# Substitutions in an antibody Fv directed at a plasmid stabilization system protein

A lone proline, set where a short aromatic loop met a helix, was the most distinctive residue of the site examined on the plasmid stabilization system protein from Oscillospiraceae. The rest of the site was mostly helical and mixed hydrophobic with charged side chains. All structures and outcomes here were computed, and none was checked by experiment.

Target sequence: MDYRIRYLPVSRQNLDDILKYFSGFYPGTLLRFVMDQRQCIDNLRTQPLMYSVYADFPVYRHIPVGDYIVFYVVNESNRTVEIHRILNGKQNVQSILDKDIV

Starting Fv: VH: EVQLVESGGGLVQPGGSLRLSCAASGFTYDLGQNHWVRQAPGKGLEWVAYINLINGIKYYADSVKGRFTISADTSKNTAYLQMNSLRAEDTAVYYCARLDVQFDYDDDWFTFKTYWGQGTLVTVSS VL: DIQMTQSPSSLSASVGDRVTITCRASQSIDDFLAWYQQKPGKAPKLLIYSISSDQSGVPSRFSGSRSGTDFTLTISSLQPEDFATYYCQQLVSFPWTFGQGTKVEIK

Predicted structure:
Amino acid sequence: MDYRIRYLPVSRQNLDDILKYFSGFYPGTLLRFVMDQRQCIDNLRTQPLMYSVYADFPVYRHIPVGDYIVFYVVNESNRTVEIHRILNGKQNVQSILDKDIV
Amino acid sequence: EVQLVESGGGLVQPGGSLRLSCAASGFTYDLGQNHWVRQAPGKGLEWVAYINLINGIKYYADSVKGRFTISADTSKNTAYLQMNSLRAEDTAVYYCARLDVQFDYDDDWFTFKTYWGQGTLVTVSS
Amino acid sequence: DIQMTQSPSSLSASVGDRVTITCRASQSIDDFLAWYQQKPGKAPKLLIYSISSDQSGVPSRFSGSRSGTDFTLTISSLQPEDFATYYCQQLVSFPWTFGQGTKVEIK
């Protein structure tokens, strides 16, 4: 049985901003991100534990997608993969994730 | 509902000029890429020009470089193709097209959307 | 520039036939290829993006595949509404380029 995917509100804003950002580049750049993100989502539906935990914040698992990192939590009680953040790897990821944990 | 309507086509002599317009209605996002694509009678599709609505970056097919200029006026939701120094081989139906990519959070799916106008005929003949 | 070589230029087929159309890119374009269907007097319609056949609103009889730089559109059982001209297009770089088209006609 496949896991459900749920984007938390802040992660929806993260993805919308990324799509807006890539729309300002070559068409291939946007399409590459879209295809990579879709593959990531398909993998999470069937194999949510295939990606490693994020060592500094091990409540999260993480997936590199281009220059971005998808942070997620697997909720086994309702078989849901919760997408918490999608961040550029050059951002201050630790500061951002510290706020989410408290 | 998004719709694209081309206008400005017609009959023109070689060396003449025309300005095509592509009016958009029902448009909910400014994230699309605007293209002009032409099709000579009985022939295939040829991409002509592109403008990115966000940053104004433009590209042209080699066959039209220096003669055609793409532009947009976002306040009027309209893209333009200024065609100068027209030649017989520019005779075609000209389509404007828009490409958008969106994510549907209810279906967890990327939507690849293309919008095409009905086309406007340009005939370059003596 | 990336050239798209499409074959055949035309084919004749009957309702129910399996139809295969091939498009070759002159260099790698990954999966960034679109297939369009065009009927006379109409604008092109996006049929398949990349090699996926699971896109909403596309009949399941249409499928795409790739082997290196060779892309294939397959119609598993041709229907009367499928008689049209089909174009491939690479989406990777400018200038965007189309195959020359394949006209699918009633035999």

Numbering ran sequentially along each chain. Binder residues are marked VH or VL, and unmarked residues belong to the target. Each mutant was made from, and compared with, the best design so far, called the reference.

(1) VH D108→N in CDR-H3 and VL V92→N in CDR-L3 gave a predicted gain and were carried forward. The starting Fv had no reliably modelled binding mode. In the mutant, VH N108 hydrogen-bonded to Y7 and D42 and lay against I41, whereas VL N92 made no consistent contact. A neutral amide plausibly suited the acidic D42 better than another carboxylate did, although neither substitution was tested alone.

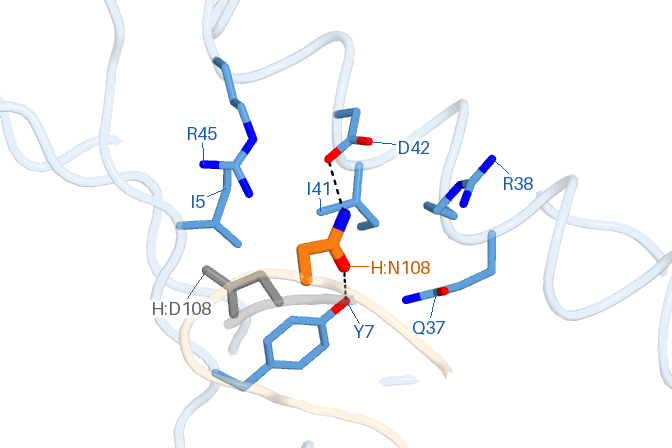
VH D108→N is shown near Y7, I41 and D42, with the old side chain gray, the new one orange and target residues blue. Throughout, dashed lines are the polar contacts of just the one model drawn; the text counts only contacts that most of the models share.

(2) With VH F103→W in CDR-H3, the modelled interaction got stronger, and this mutant became the reference. The phenylalanine had touched Y7 and L15. The tryptophan gave up Y7, kept L15 and reached V34, Q37 and R38, suggesting that the larger ring bridged the helices more fully. Elsewhere, VL L91 met L31 and VL F94 met P27, while VL S50 left L31.

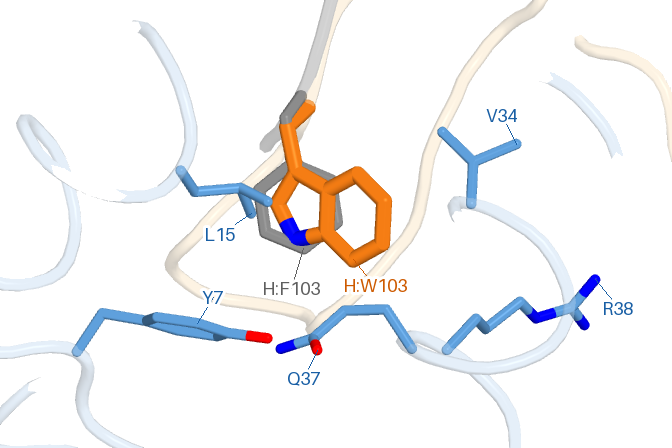
VH F103→W is shown with Y7, L15, V34, Q37 and R38.

(3) A mutant combining VH Y29→G, VH N52→E, VH N108→Q and VL D54→S underperformed severely in silico and was dropped. It could not be placed reliably on the target. In the reference, VH N52 had hydrogen-bonded to the S23 backbone, VH N108 had bonded to Y7, D42 and the R38 backbone, and VL D54 had formed a salt bridge with R38. Only VH Y29 had lacked a regular partner. Disturbing several polar contacts together was the likely cause.

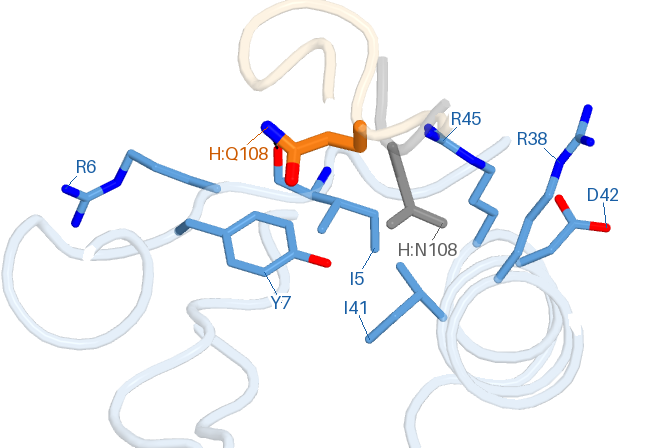
VH N108→Q is shown with Y7, R38, I41 and D42.

(4) VH D30→R and VH G32→R in CDR-H1, with VH L99→Y in CDR-H3, produced a large predicted gain, and all were kept. None of the old residues had engaged the target consistently. VH Y99 now hydrogen-bonded to the F25 backbone and rested on P27 and L30, VH R32 leaned on K20, and VH R30 remained free. Tyrosine, offering both a ring and a hydroxyl, seemed well matched to this junction of loop and helix, but its share was not isolated.

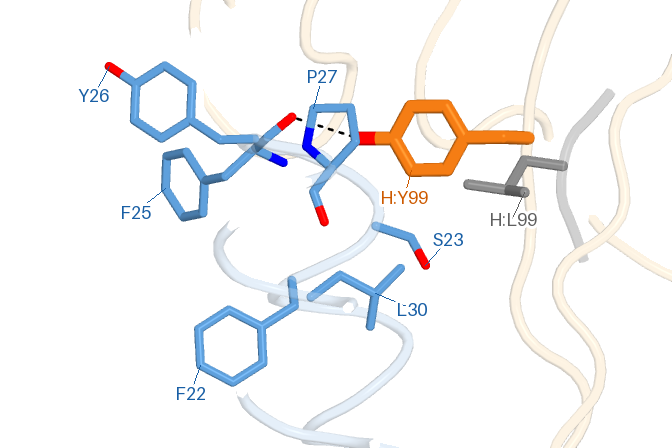
VH L99→Y is shown with F25, Y26, P27 and L30.

(5) The mutant carrying VH N52→T, VH Y99→R and VH W103→G came out far behind in the prediction and was set aside. VH T52 preserved the hydrogen bond to the G24 backbone, but VH R99 and VH G103 held none of their predecessors' contacts. Removing the aromatic rings probably cost more than new packing elsewhere, such as VH V101 against L19, could repay.

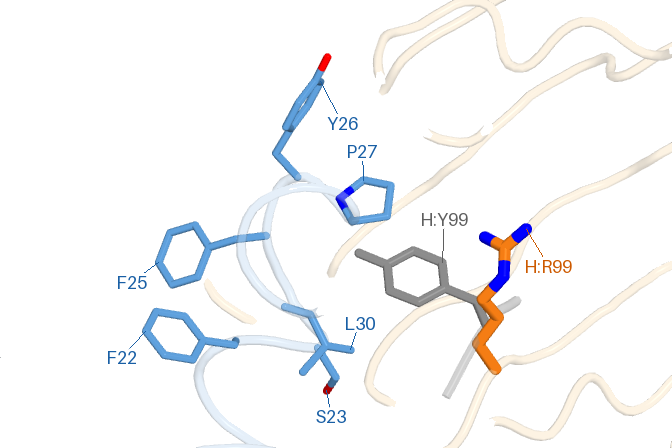
VH Y99→R is shown with F25, Y26, P27 and L30.

(6) VH F110→Y, VH F112→L and VL F94→L left the prediction essentially unchanged, so the reference stood. VH F110 had covered V34, M35 and R38, whereas the tyrosine only grazed V34 and R38. VH L112 lost the contact with L31, and VL L94 touched P27 in place of Y26. New contacts, including VL F32 with M35, may have offset the losses.

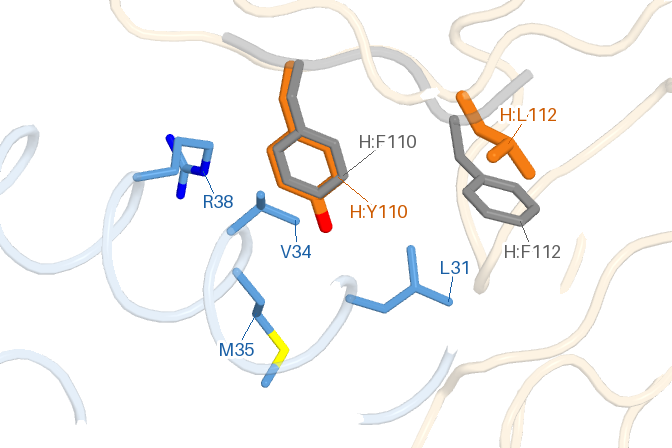
VH F110→Y and VH F112→L are shown with L31, V34, M35 and R38.

(7) Together, VH Q33→N, VH W109→D, VL I51→A and VL F94→L outperformed the reference in silico and were adopted. In CDR-H3, VH W109 had rested against R38, and the aspartate formed a salt bridge with it instead. In CDR-H1, VH N33 kept the hydrogen bond to the S23 backbone and added contact with G24. VL L94 touched Y26 as the phenylalanine had, and VL position 51 stayed unengaged. Charge pairing and a closer fit at G24 were both plausible contributors.

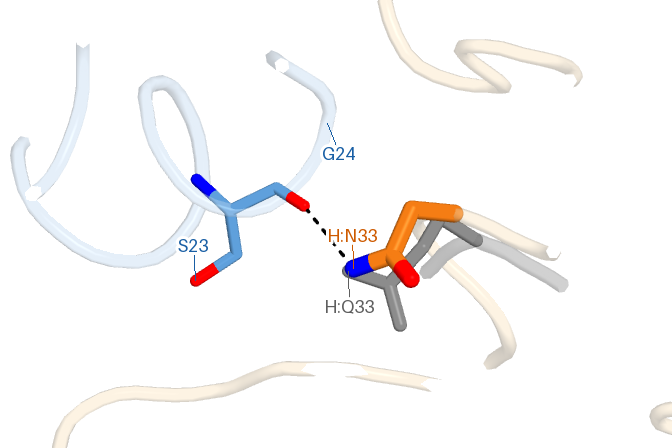
VH Q33→N is shown with S23 and G24.

(8) VH Y105→E in CDR-H3 and VL F32→R in CDR-L1 brought a large predicted loss and were discarded. VH Y105 had nestled among Y7, R12, L15 and D16, hydrogen-bonding to the D16 side chain and the backbones of R12 and D16. The glutamate scarcely reached R12. VL F32 had covered G28, L31 and target R32, whereas the arginine kept only the last, bringing positive charges together. Both lost packing and repulsion probably mattered.

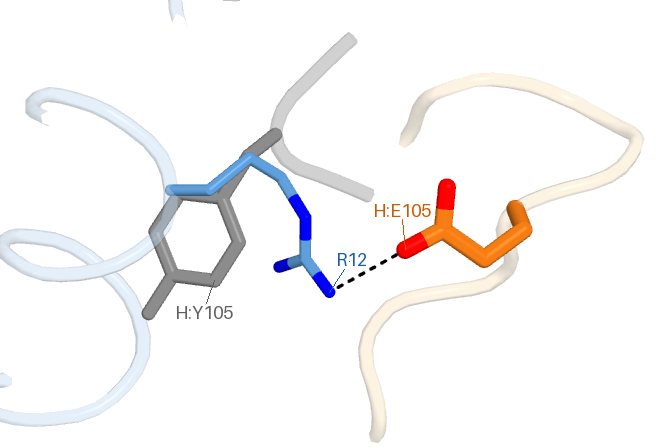
VH Y105→E is shown near R12, with the earlier binder superimposed on the new pose.

(9) With VH R32→G, VH I54→V and VH F110→Y, the mutant came out about level in the prediction and was not retained. VH G32 replaced packing against K20 and S23 with a hydrogen bond from its backbone to S23. VH V54 only brushed Y21 and G24, where the isoleucine had rested, and VH Y110 kept V34 and M35 while exchanging R38 for L31. The arginine at VH position 32 therefore appeared dispensable in this combination.

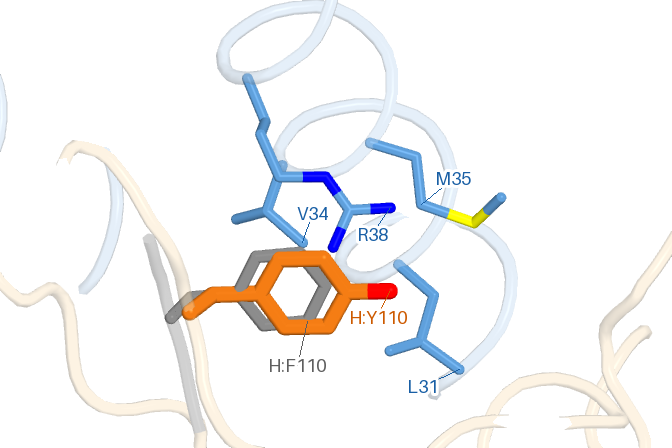
VH F110→Y is shown with L31, V34, M35 and R38.

(10) After VH N52→H, VH F112→L and VL S93→A, the modelled interaction got weaker, and the reference was kept. VH H52 retained the bond to the G24 backbone and added F25, but its CDR-H2 neighbour VH I54 lost Y21 and G24. VH L112 gave up P27 and L31, and VL A93 lost a marginal contact with Y26. Because VH F112→L had been tolerated in mutant 6, the bulkier histidine was a possible cause, though the backgrounds differed.

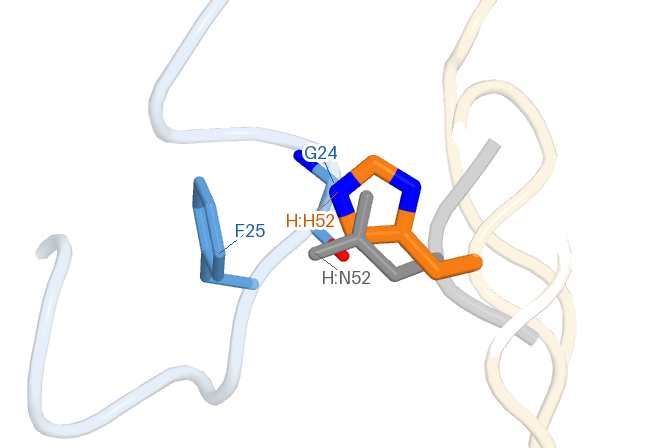
VH N52→H is shown with G24 and F25.

(11) VL S53→N alone, in CDR-L2, underperformed in silico and was rejected. The serine had made no persistent contact, and the asparagine merely skimmed R38. These contacts did not explain the loss.

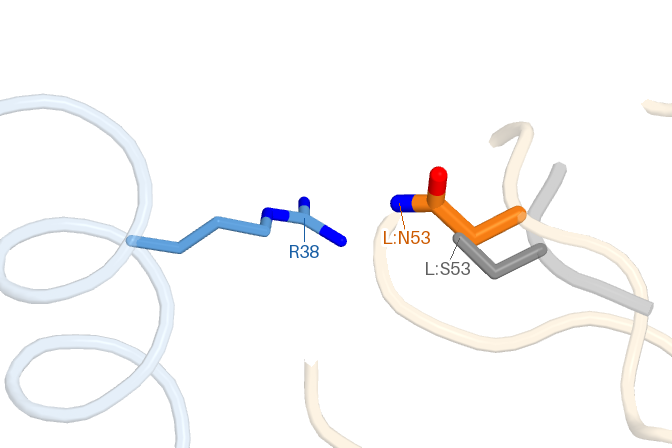
VL S53→N is shown with R38.

(12) VH N33→S, VH F110→I, VL F32→W and VL S93→Y made the modelled interaction much weaker, and none was kept. VH S33 lost the hydrogen bond to the S23 backbone, VH I110 retained only V34, VL W32 retained only L31, and VL Y93 found no lasting partner. Contacts thinned at every changed position, so no single substitution could be blamed.

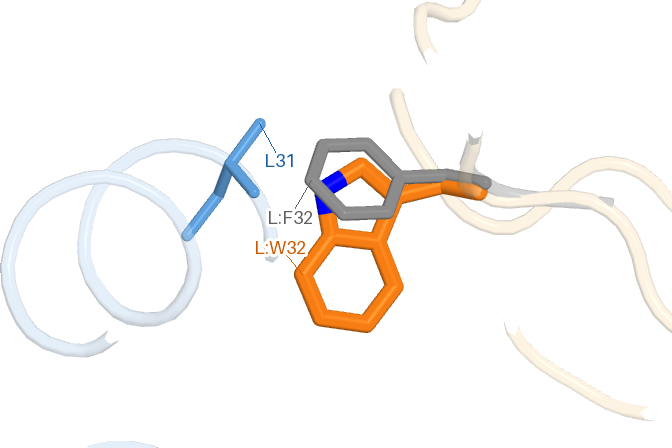
VL F32→W is shown near L31, with the earlier binder superimposed on the new pose.

(13) VH Y50→F in CDR-H2 and VL F32→I gave neither a clear predicted gain nor a loss, leaving the reference in place. Lacking the hydroxyl, VH F50 lost the hydrogen bonds to the G24 and Y26 backbones but lay against F25 and Y26. VL I32 kept L31 and target R32 and traded G28 for M35. Hydrophobic packing seemed sufficient at this pair of positions.

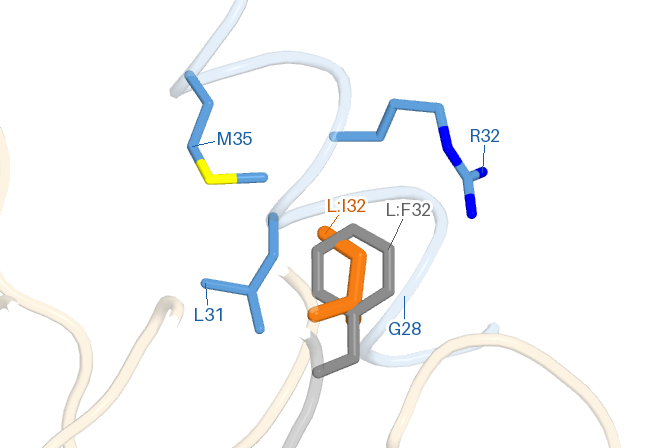
VL F32→I is shown with target residues G28, L31, R32 and M35.

(14) The single mutant VH Y105→T came out behind in the prediction, so the tyrosine stayed. Threonine still touched Y7 and R12 and hydrogen-bonded to R12, but it no longer reached L15 or D16. Consistent with mutant 8, this position appeared to need the ring's reach and broad surface.

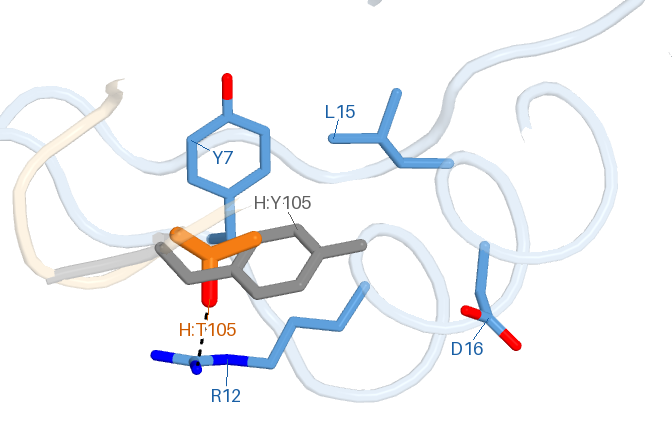
VH Y105→T is shown with Y7, R12, L15 and D16.

(15) VL W96→L in CDR-L3 came out ahead in the prediction and was retained. The tryptophan had contacted P27, whereas the leucine met both Y26 and P27, and VL S50 gained contact with M35. The smaller side chain may have let VL settle more closely around the target loop.

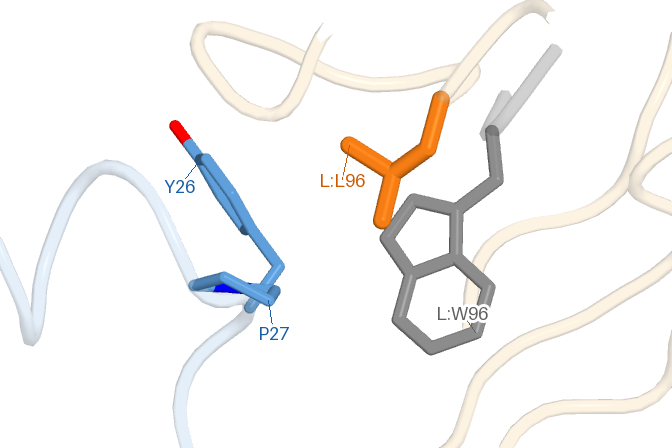
VL W96→L is shown with Y26 and P27.

Mutant 15 was the best design overall, far ahead of the starting Fv in the prediction and with a confidently modelled interface. It carried VH D30→R, G32→R, Q33→N, L99→Y, F103→W, D108→N and W109→D, together with VL I51→A, V92→N, F94→L and W96→L.

Final Fv: VH: EVQLVESGGGLVQPGGSLRLSCAASGFTYRLRNNHWVRQAPGKGLEWVAYINLINGIKYYADSVKGRFTISADTSKNTAYLQMNSLRAEDTAVYYCARYDVQWDYDDNDFTFKTYWGQGTLVTVSS VL: DIQMTQSPSSLSASVGDRVTITCRASQSIDDFLAWYQQKPGKAPKLLIYSASSDQSGVPSRFSGSRSGTDFTLTISSLQPEDFATYYCQQLNSLPLTFGQGTKVEIK

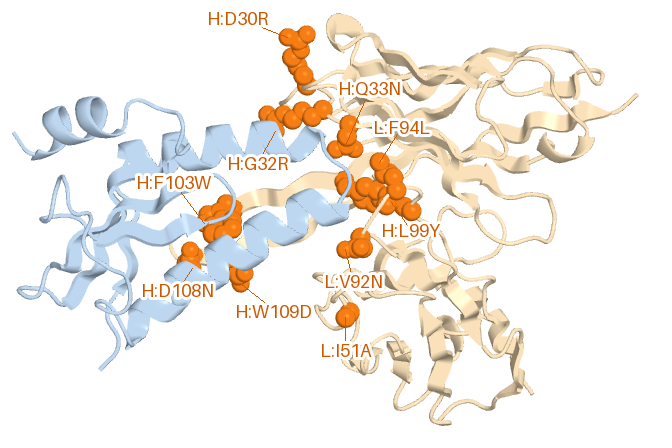
The whole final complex is shown with the target pale blue, the binder pale orange and side chains that differ from the start as orange spheres.

Overall, the predictions favored an aromatic CDR-H3 spread across the target's helices. Single substitutions supported tryptophan at VH 103, between L15 and V34, and tyrosine at VH 105, beside R12 and D16. Combined substitutions pointed less directly to tyrosine at VH 99, against P27, and an aromatic ring at VH 110, over V34 and M35. In VL, leucine was preferred to tryptophan at position 96, beside Y26 and P27, and position 32 accommodated phenylalanine or isoleucine.

Around this core, the favored design placed short polar side chains. VH N108 bonded to Y7 and D42, while VH N33 and VH N52 held the backbone at S23 and G24. VH D106, VH D109 and VL D30 paired with target R12, R38 and R32, respectively. The predictions disfavored replacing the central aromatics with small or charged residues, and also asparagine at VL 53. With less certainty, they argued against a positive charge facing target R32 and against an acidic or longer side chain at VH 108.